Nanobody side chains against a Tylenchina globin domain

The site on the GLOBIN domain-containing protein from Tylenchina posed a mixed chemical problem. Its helices and adjoining loops carried leucines and aromatic rings alongside many charged and polar groups, with acids especially common. Covering such a surface means displacing water from both kinds of group, which is generally favorable for hydrocarbon and costly for any charge left without a partner.

The target sequence was: MSIFKKLRKPGKESTKAKVPSPEPSLKQLDARMGLQSYRDFYSLKNYWKAVDRKKSEAAYLFFLSYLKQNPDNVKLYPKLKNVDINKISQDTADPGFETMAANYLKLFDDVITAVEETPADCSDACSRLIAVGKIHRAKVSGITATQFQDMEKPFIDTISEILQDRFNDKAENLFRKFFQFCLKYLIEGLNS

The starting binder, a nanobody (VHH) of 121 residues, was: EVQLVESGGGLVQPGGSLRLSCAASGFFIELFYVYWVRQAPGKGLEWVSEIRGIRGTTKYPDSVKGRFTISRDNAKNTLYLQMNSLRPEDTAVYYCAKRRRGSGPGGFDYRGQGTLVTVSS

Modelled complex:
């Protein structure tokens, strides 16, 4: 009885050497995101890459759009106490405006990054949003959920302007759902 | 609602100048990419200038570069096109345009009725 009867790998194992990795659509996405699937999040992330490549422009456009569309909100933010939003231009820097614009764009990017790192459990993304909501309650006297809700239209308008011809009904739906996810946990932090 | 109203067209001799205006309402022109396009008789729409973003970056095709200047007055919410050294081939209806959300490639979704520029001796 020979134990040298070779266990030569069957032809099936040569096919396993070519088995591709699972497609992104097979990953699970945390239901708290409000998106249908990881495939939808993957699409959102790819659209967001274009926004991130123009992050300075996107940050300025978003925050200026927010303040111009909601001028009564300006007076609530201590960093904007002396800002005249009608004088913000391509060659004008206001440190308070610039800092806030960069911080909000970074928040959205950090949330997308956190979800990408653990798509099946977005607890870190939720915690980041709650923390931001708490900071706003502590430091922005008179703030309510309305000021966060007022960011949706400026957010979508900014994505549309950056994406141009790539912006369609699918992109809009994905980014509205993403914003609603962010909004929910910002408001939870604001009220906690 | 987005509205755009062009004005300033007319008859001008070759080598002359003309300044077009576009009064915008329903949006802030400094927040969006806005364009001038034209349509010559029997032709399709041709892009002739744009101004983009809060930085106000401008772009022109080679056919008008150096002769046309796009600008805006954010306080008046008005877009301008200064056209110098005009040529007969610049004869067209000129429109200002703003892209509508979700329009897809190659469209200019909002535009006014246009203003006719005729360059003829």
């Amino acid at each position: 009885m020979s134990i040298f009867k070779k266990l030569r790998k069957p032809g099936k194992e040569s096919t396993k050497a070519k088995v591709p990795s699972p497609e992104p659509s097979l990953k699970q996405l945390d239901a708290r995101m409000g998106l249908q699937s990881y495939r939808d999040f993957y699409s959102l992330k790819n659209y967001w890459k274009a926004v991130d490549r123009k992050k300075s422009e996107a940050a300025y456009l978003f925050f200026l759009s927010y303040l111009k569309q909601n001028p009564d909100n300006v007076k609530l933010y201590p960093k904007l106490k002396n800002v005249d939003i009608n004088k913000i231009s391509q060659d004008t820097a206001d440190p308070g405006f610039e800092t806030m614009a960069a911080n909000y764009l970074k928040l959205f990017d950090d949330v997308i990054t956190a979800v990408e790192e653990t798509p099946a459990d977005c607890s870190d993304a939720c915690s980041r949003l709650i923390a931001v909501g708490k900071i706003h309650r502590a430091k922005v006297s008179g703030i309510t959920a309305t000021q966060f809700q007022d960011m949706e239209k400026p957010f979508i308008d900014t994505i549309s302007e950056i994406l141009q011809d790539r912006f369609n009904d699918k992109a809009e739906n994905l980014f509205r759902k993403f914003f609603q996810f962010c909004l929910k946990y910002l408001i939870e932090g604001l009220n906690s | 609602e987005v509205q755009l109203v062009e004005s300033g067209g007319g008859l001008v001799q070759p080598g002359g100048s003309l300044r077009l205006s576009c009064a915008a309402s329903g949006f802030f022109i400094e927040l969006f990419y806005v364009y001038w396009v034209r349509q010559a008789p029997g032709k399709g729409l041709e892009w002739v200038s744009e101004i983009r973003g809060i930085r106000g970056t401008t772009k022109y095709p080679d056919s008008v570069k150096g002769r046309f200047t796009i600008s805006r007055d954010n306080a008046k919410n008005t877009l301008y096109l200064q056209m110098n050294s005009l040529r007969p081939e610049d004869t067209a209806v000129y429109y200002c345009a703003k892209r509508r959300r979700g329009s897809g490639p190659g469209g200019f979704d909002y535009r006014g009725q246009g203003t006719l520029v005729t360059v003829s001796s």

All structures and binding effects described here were computed, and none was measured. Residues are numbered sequentially along each chain, not by an antibody scheme. In each round a script edited the best design so far, called the reference, and the variant was compared with it.

Round 1 predicted that, were the binder to take on Gly102Leu, the result would be a loss of binding. Gly102, in CDR3, had only grazed the target's Phe167, and with leucine there the binder could not be placed reliably. The loop may have needed the small size or backbone freedom of glycine, but there were no dependable new contacts to confirm this.

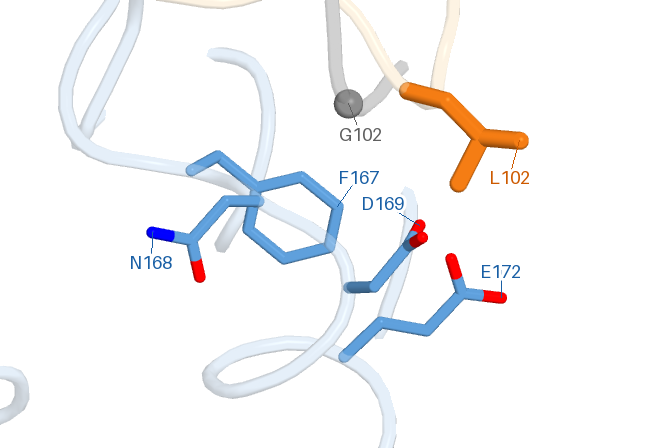
Gly102Leu laid onto the earlier pose, with the old residue in gray, the new one in orange and target Phe167, Asn168, Asp169 and Glu172 in blue. The close-ups each come from a single predicted structure, whose polar contacts are dashed; the description keeps to bonds found in a majority of the models.

In round 2, the Leu31Asp variant was predicted to engage the target less strongly than the reference did. Leu31, in CDR1, had rested against the target's Leu61, Leu64 and Ser65, whereas the variant yielded no trustworthy pose. A short carboxylate was probably a poor substitute for hydrocarbon against two leucines.

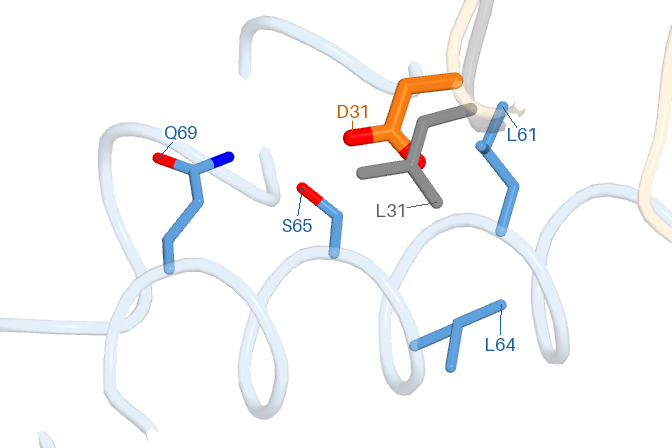
Leu31Asp laid onto the earlier pose, beside target Leu61, Leu64, Ser65 and Gln69.

Following Gly102Arg in round 3, computed affinity for the target decreased. Glycine's light touch on the target's Phe167 again gave way to an uncertain placement. Arginine might have seemed suited to this acidic region, but a charged and a nonpolar side chain had now both fared worse, suggesting a problem of space or loop shape.

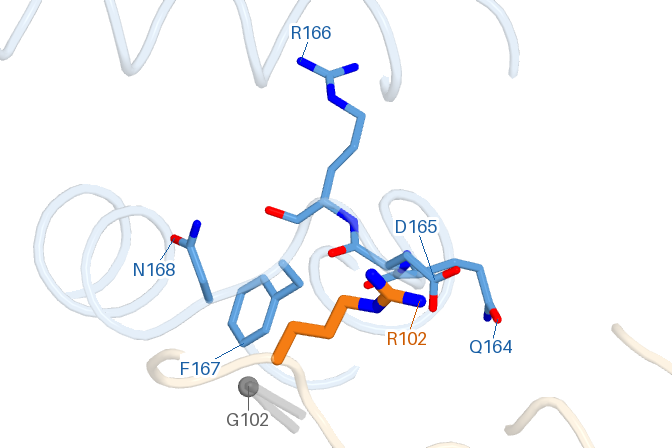
Gly102Arg laid onto the earlier pose, with target residues Gln164 through Asn168.

Tyr35Arg, in round 4, was worth a look because it left predicted binding about where it was. Neither side chain at this CDR1 position kept up a contact with the target, which may explain why a long, charged residue could stand in for the ring. The starting design remained the reference.

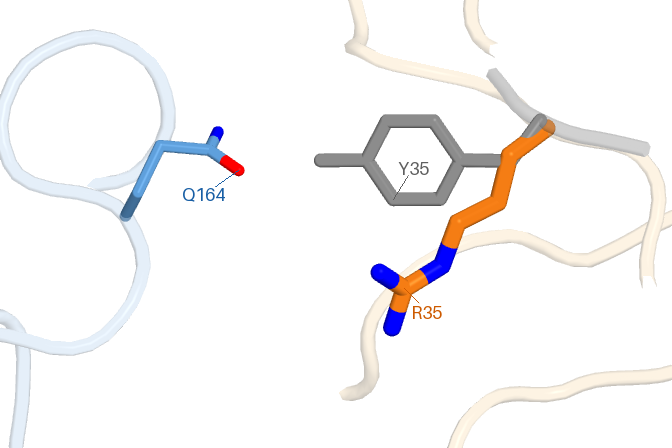
Tyr35Arg, shown with target Gln164.

In the Tyr33Ser variant of round 5, modelled recognition of the target was better. Tyr33, in CDR1, had made a backbone hydrogen bond to the target's Glu161 and leaned on its Gln164. Serine kept the backbone bond and traded the packing for a further hydrogen bond to Glu161, while the binder's Pro105 came away from target Asp165. A hydroxyl is a good partner for a carboxylate, and that pairing plausibly outweighed the lost packing. This variant became the reference.

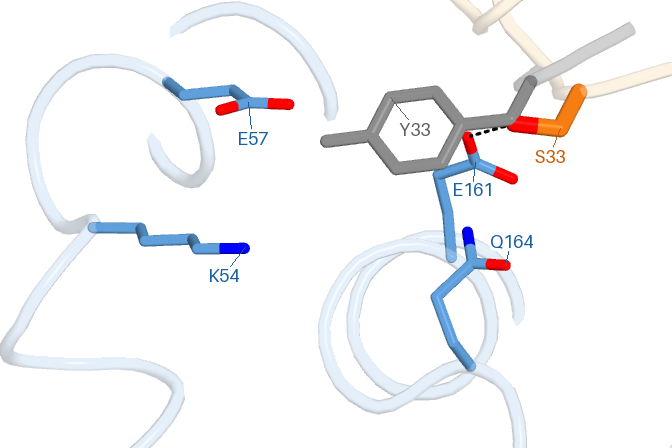
Tyr33Ser among target Lys54, Glu57, Glu161 and Gln164.

Were the binder to take on Leu31Glu, the edit of round 6, the expected result would be a large loss of binding. The leucine's fit against target Leu61, Leu64 and Ser65 was replaced by a complex too uncertain to interpret. Glutamate reaches farther than aspartate, yet the extra length brought no rescue. Both results were consistent with a cost for pressing negative charge onto a mostly nonpolar patch.

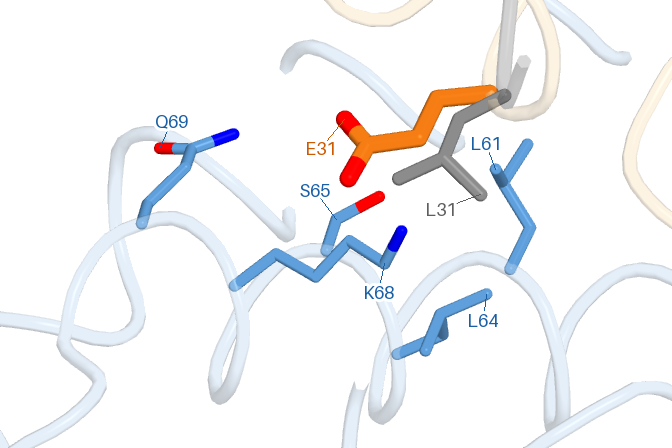
Leu31Glu, with target Leu61, Leu64, Ser65, Lys68 and Gln69.

The Gly53Pro variant of round 7 engaged the target more strongly than the reference did, according to the prediction. Gly53, in CDR2, had merely brushed target Glu161, whereas proline settled against target Leu61. The binder also shifted, bringing its Arg101 against the target's Ser160 and its Pro105 back against Asp165. Proline adds a nonpolar ring and restricts the backbone, so better packing and a stiffer loop may both have contributed. The edit was carried forward alongside Ser33.

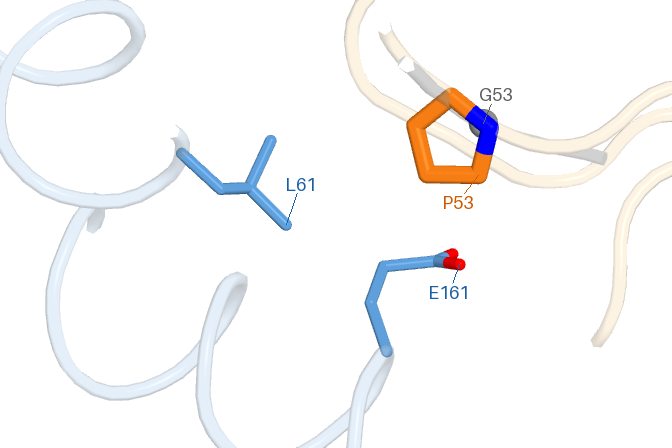
Gly53Pro, with target Leu61 and Glu161.

Round 8 combined Arg55Thr in CDR2 with Gly102Ser in CDR3, and predicted affinity decreased. Arg55 had no lasting contact in the reference, and threonine only just reached target Gln90. Ser102 replaced glycine's faint contacts with a hydrogen bond to the backbone of target Phe167. However, the binder's Arg101 lost its packing on the target's Ile156 and Ser160, and Pro105 lost its hold on Asp165. The new bond may have come at the expense of the surrounding loop, although the effects of the two edits could not be separated.

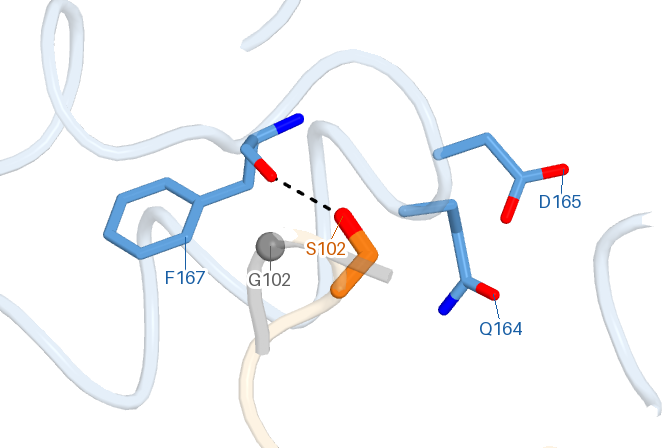
Gly102Ser near target Gln164, Asp165 and Phe167, with the old binder laid onto the new pose.

The pairing of Ser33Tyr and Ile54Leu in round 9 deserved a look, because it improved predicted binding. The restored Tyr33 kept the backbone bond to target Glu161, gave up serine's additional bond and again lay against target Gln164. In CDR2, Leu54 retained isoleucine's contacts with the target's Tyr60 and Leu61 and also reached its Gln90. The binder's Arg99 moved a hydrogen bond from the side chain of target Gln164 to its backbone. Leucine branches farther from the main chain than isoleucine and may have fitted this surface better, but neither edit was tried alone on this reference. Both were carried forward.

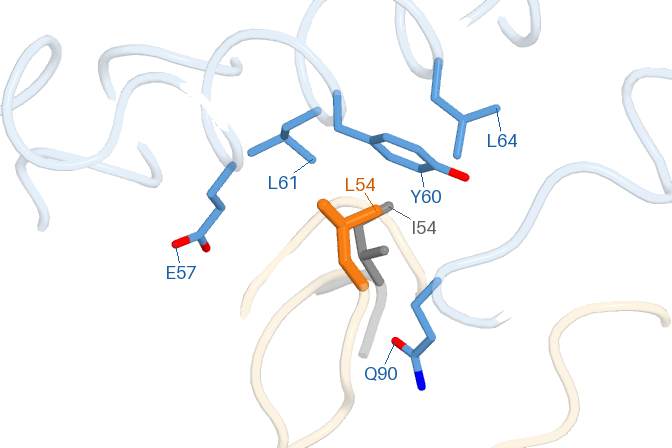
Ile54Leu among target Glu57, Tyr60, Leu61, Leu64 and Gln90.

In the Tyr35Thr variant of round 10, computed recognition of the target was far poorer. Tyr35 had made only a glancing contact with target Gln164, and threonine made no stable one. Elsewhere, the binder's Arg101 lost its salt bridge to target Asp157 and moved away from the like charge of target Arg176. The local contacts did not explain so large a drop. Since arginine had been tolerated earlier, a large side chain at position 35 may have supported the binding loops in a way that short, branched threonine could not.

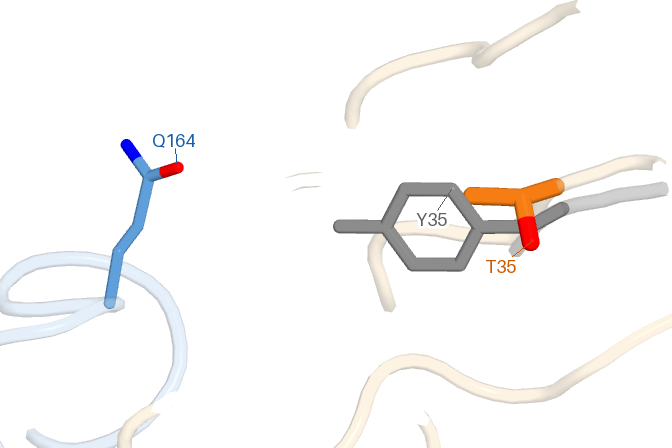
Tyr35Thr, shown with target Gln164.

Round 11 predicted that taking on Phe28Tyr and Gly102Asp together would weaken binding. Phe28, in CDR1, had lain against the target's Lys68 and Gln69. Tyrosine stayed on Lys68 and hydrogen bonded to its backbone, but left Gln69. Asp102 formed a salt bridge with target Arg176 while coming close to the negative charge of target Glu172. The pose moved, and the binder's Arg55 paired with target Asp91. Repulsion or the loss of glycine's flexibility may have offset these new bonds, though neither edit could be blamed individually.

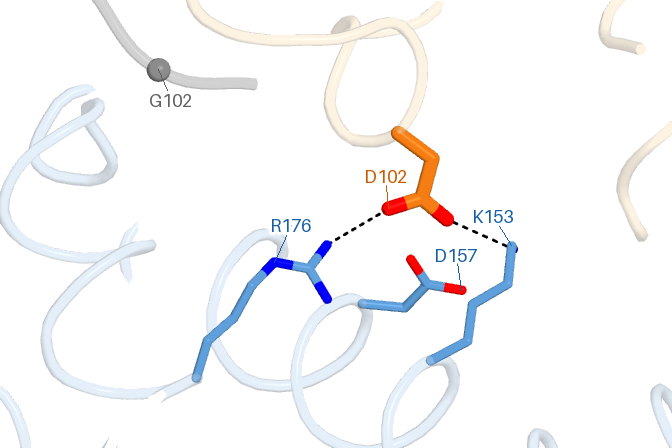
Gly102Asp with target Lys153, Asp157 and Arg176, the old binder laid onto the new pose.

The Pro105Asp variant of round 12 was modelled as engaging the target about as strongly as the reference did, and was not kept. In this reference Pro105, in CDR3, had no persistent contact with the target, and aspartate found none. The added charge probably stayed in water.

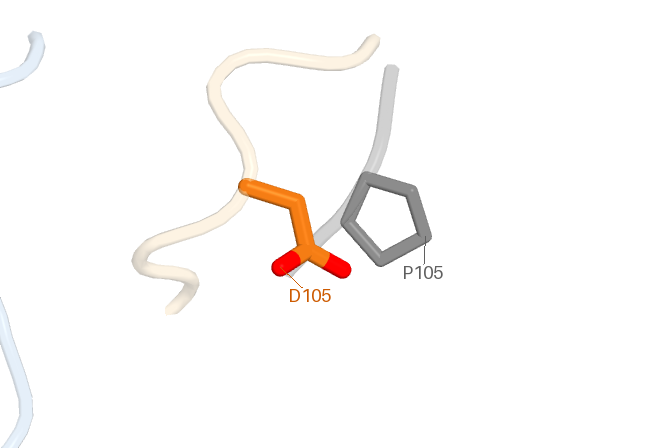
Pro105Asp, with no target residue near enough to be drawn.

Following Phe32Arg and Arg52Tyr in round 13, expected affinity fell. Phe32, in CDR1, had lain across the target's Asp157 and Glu161. Arginine kept that packing and formed salt bridges with both acids, but also approached the positive charge of target Lys153. In CDR2, Tyr52 offered nothing in place of Arg52's salt bridge to target Glu57. The binder shifted, and its Tyr33 came to rest against Glu161. Pairing with the two acids apparently did not repay the combined costs, which may have included repulsion and stripping water from the charges.

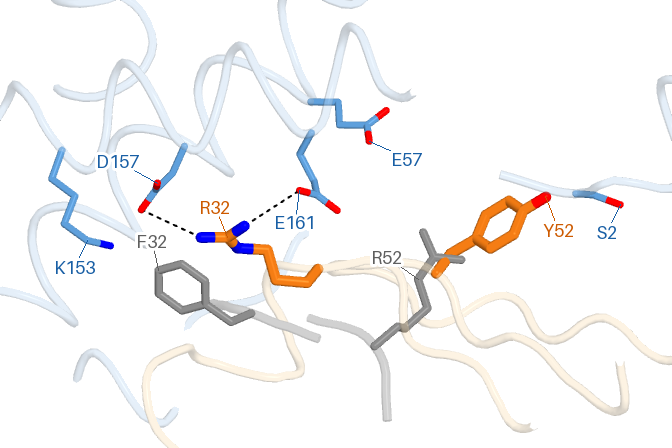
Phe32Arg and Arg52Tyr, with target Ser2, Glu57, Lys153, Asp157 and Glu161.

Val34Thr, in round 14, merited a look because it hardly moved predicted binding. Neither residue at this CDR1 position held a contact with the target, and threonine's close resemblance to valine in shape probably preserved the local structure. The reference kept valine.

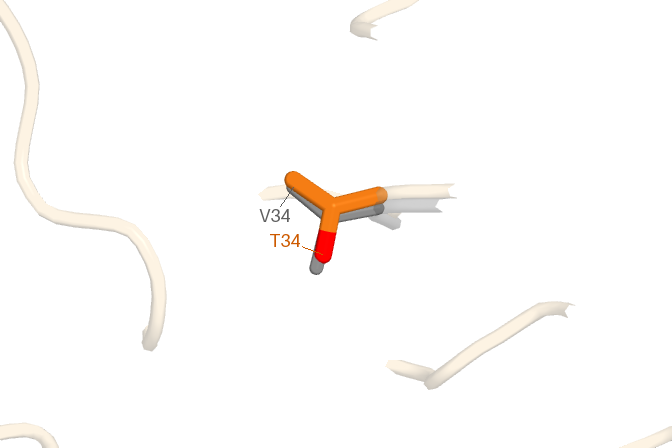
Val34Thr, with no target residue within drawing range.

In round 15, with Arg52Tyr alone, modelled recognition of the target was essentially intact. The salt bridge to target Glu57 disappeared, as did the bond from the binder's Arg99 to the backbone of target Gln164. In a shifted pose, the binder instead met the target's N-terminal segment: Tyr52 hydrogen bonded to the backbone of Gly11, framework residues Val37 and Leu45 met Phe4, and Trp47 met Pro10. These gains may have balanced the losses, and the edit was not kept. The result pointed to Phe32Arg, alone or in combination, as the likelier source of the loss in round 13.

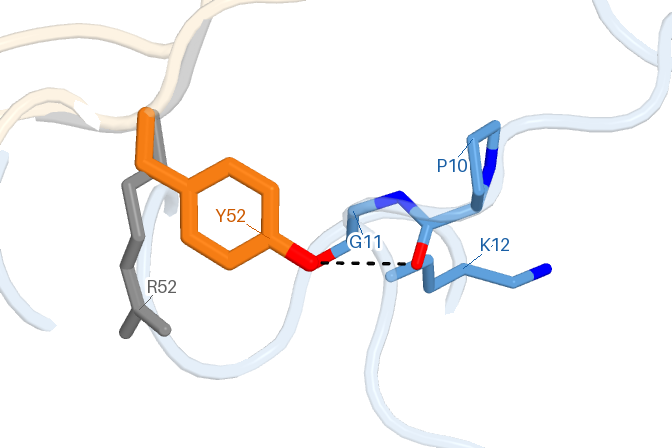
Arg52Tyr near target Pro10, Gly11 and Lys12, with the old binder laid onto the new pose.

The round 16 variant, carrying Phe32Trp and Pro53Ala, looked in the prediction like a far worse binder than the reference. Tryptophan covered the target's Asp157 and Glu161 as phenylalanine had, but alanine only skimmed target Leu61 and Glu161, where proline had sat against Leu61. The pose changed, and the binder's Arg52 lost its salt bridge to target Glu57. Removing proline plausibly undid the benefit of round 7, but the bulkier ring at position 32 could also have displaced the binder.

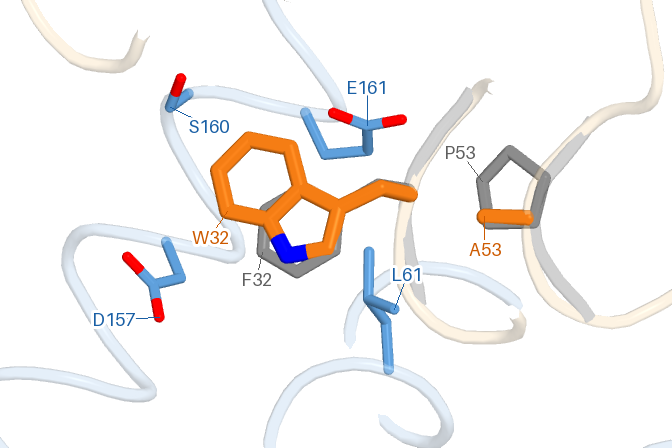
Phe32Trp and Pro53Ala with target Leu61, Asp157, Ser160 and Glu161, the old binder laid onto the new pose.

Were the binder to take on Tyr33Glu, as it did in round 17, the predicted result would be a loss of binding. Glutamate preserved the backbone bond to target Glu161 and formed a salt bridge with target Lys9, but gave up the packing on Gln164. As the pose moved, the binder's Val37 met target Leu7, while its Arg99 lost the bond to the Gln164 backbone and neared the like charge of target Lys6. Since tyrosine and serine had both served here, placing an acid beside Glu161 was a plausible cause.

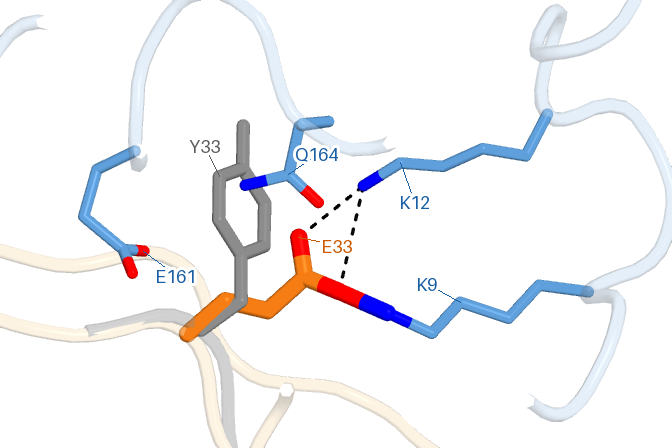
Tyr33Glu with target Lys9, Lys12, Glu161 and Gln164, the old binder laid onto the new pose.

The best design overall was the one from round 9. It differed from the start only by Gly53Pro and Ile54Leu, because position 33 had returned to tyrosine. It was predicted to bind far better than the starting design, and its interface was modelled with confidence.

Its sequence was: EVQLVESGGGLVQPGGSLRLSCAASGFFIELFYVYWVRQAPGKGLEWVSEIRPLRGTTKYPDSVKGRFTISRDNAKNTLYLQMNSLRPEDTAVYYCAKRRRGSGPGGFDYRGQGTLVTVSS

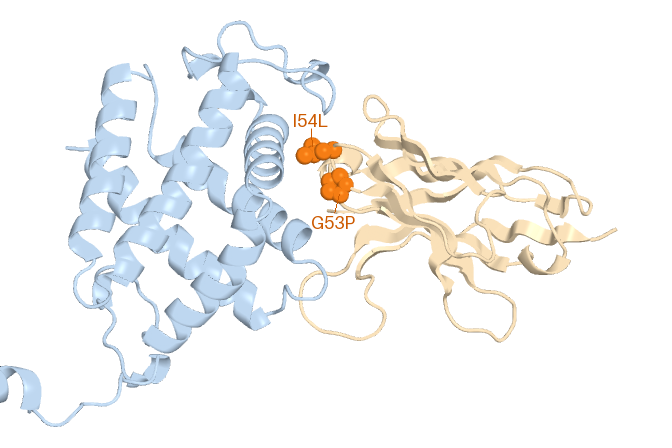
The whole final complex, with the target in pale blue, the binder in pale orange and the changed side chains, Pro53 and Leu54, as orange spheres.

The predictions favored nonpolar side chains over the target's Tyr60, Leu61 and Leu64, supplied by the binder's Leu31, Pro53 and Leu54. At the edge of that patch, the binder's Phe28 lay against target Lys68 and Gln69, while its Glu30 and Arg52 offered opposite charges to Lys68 and Glu57, although Arg52 could be exchanged for tyrosine. On the acidic side, the favored design laid Phe32 over the target's Asp157 and Glu161 and used an uncharged residue at position 33, whose backbone bonded to Glu161. Positive charge there came from CDR3, with Arg99 pairing with target Glu161, and Arg101 pairing with target Asp157 while resting on Ile156 and Phe167.

The predictions also favored keeping glycine at binder position 102 and a large side chain at 35, despite their slight contact with the target, whereas positions 34 and 105 tolerated the edits tried. They disfavored acids at 31 or 33, threonine at 35 and bulky residues at 102. Replacing Phe32 or Pro53 also looked unfavorable, although that evidence came from paired edits. Several variants gained hydrogen bonds or salt bridges and were still predicted to bind less well, so a new polar contact was best judged together with whatever it displaced.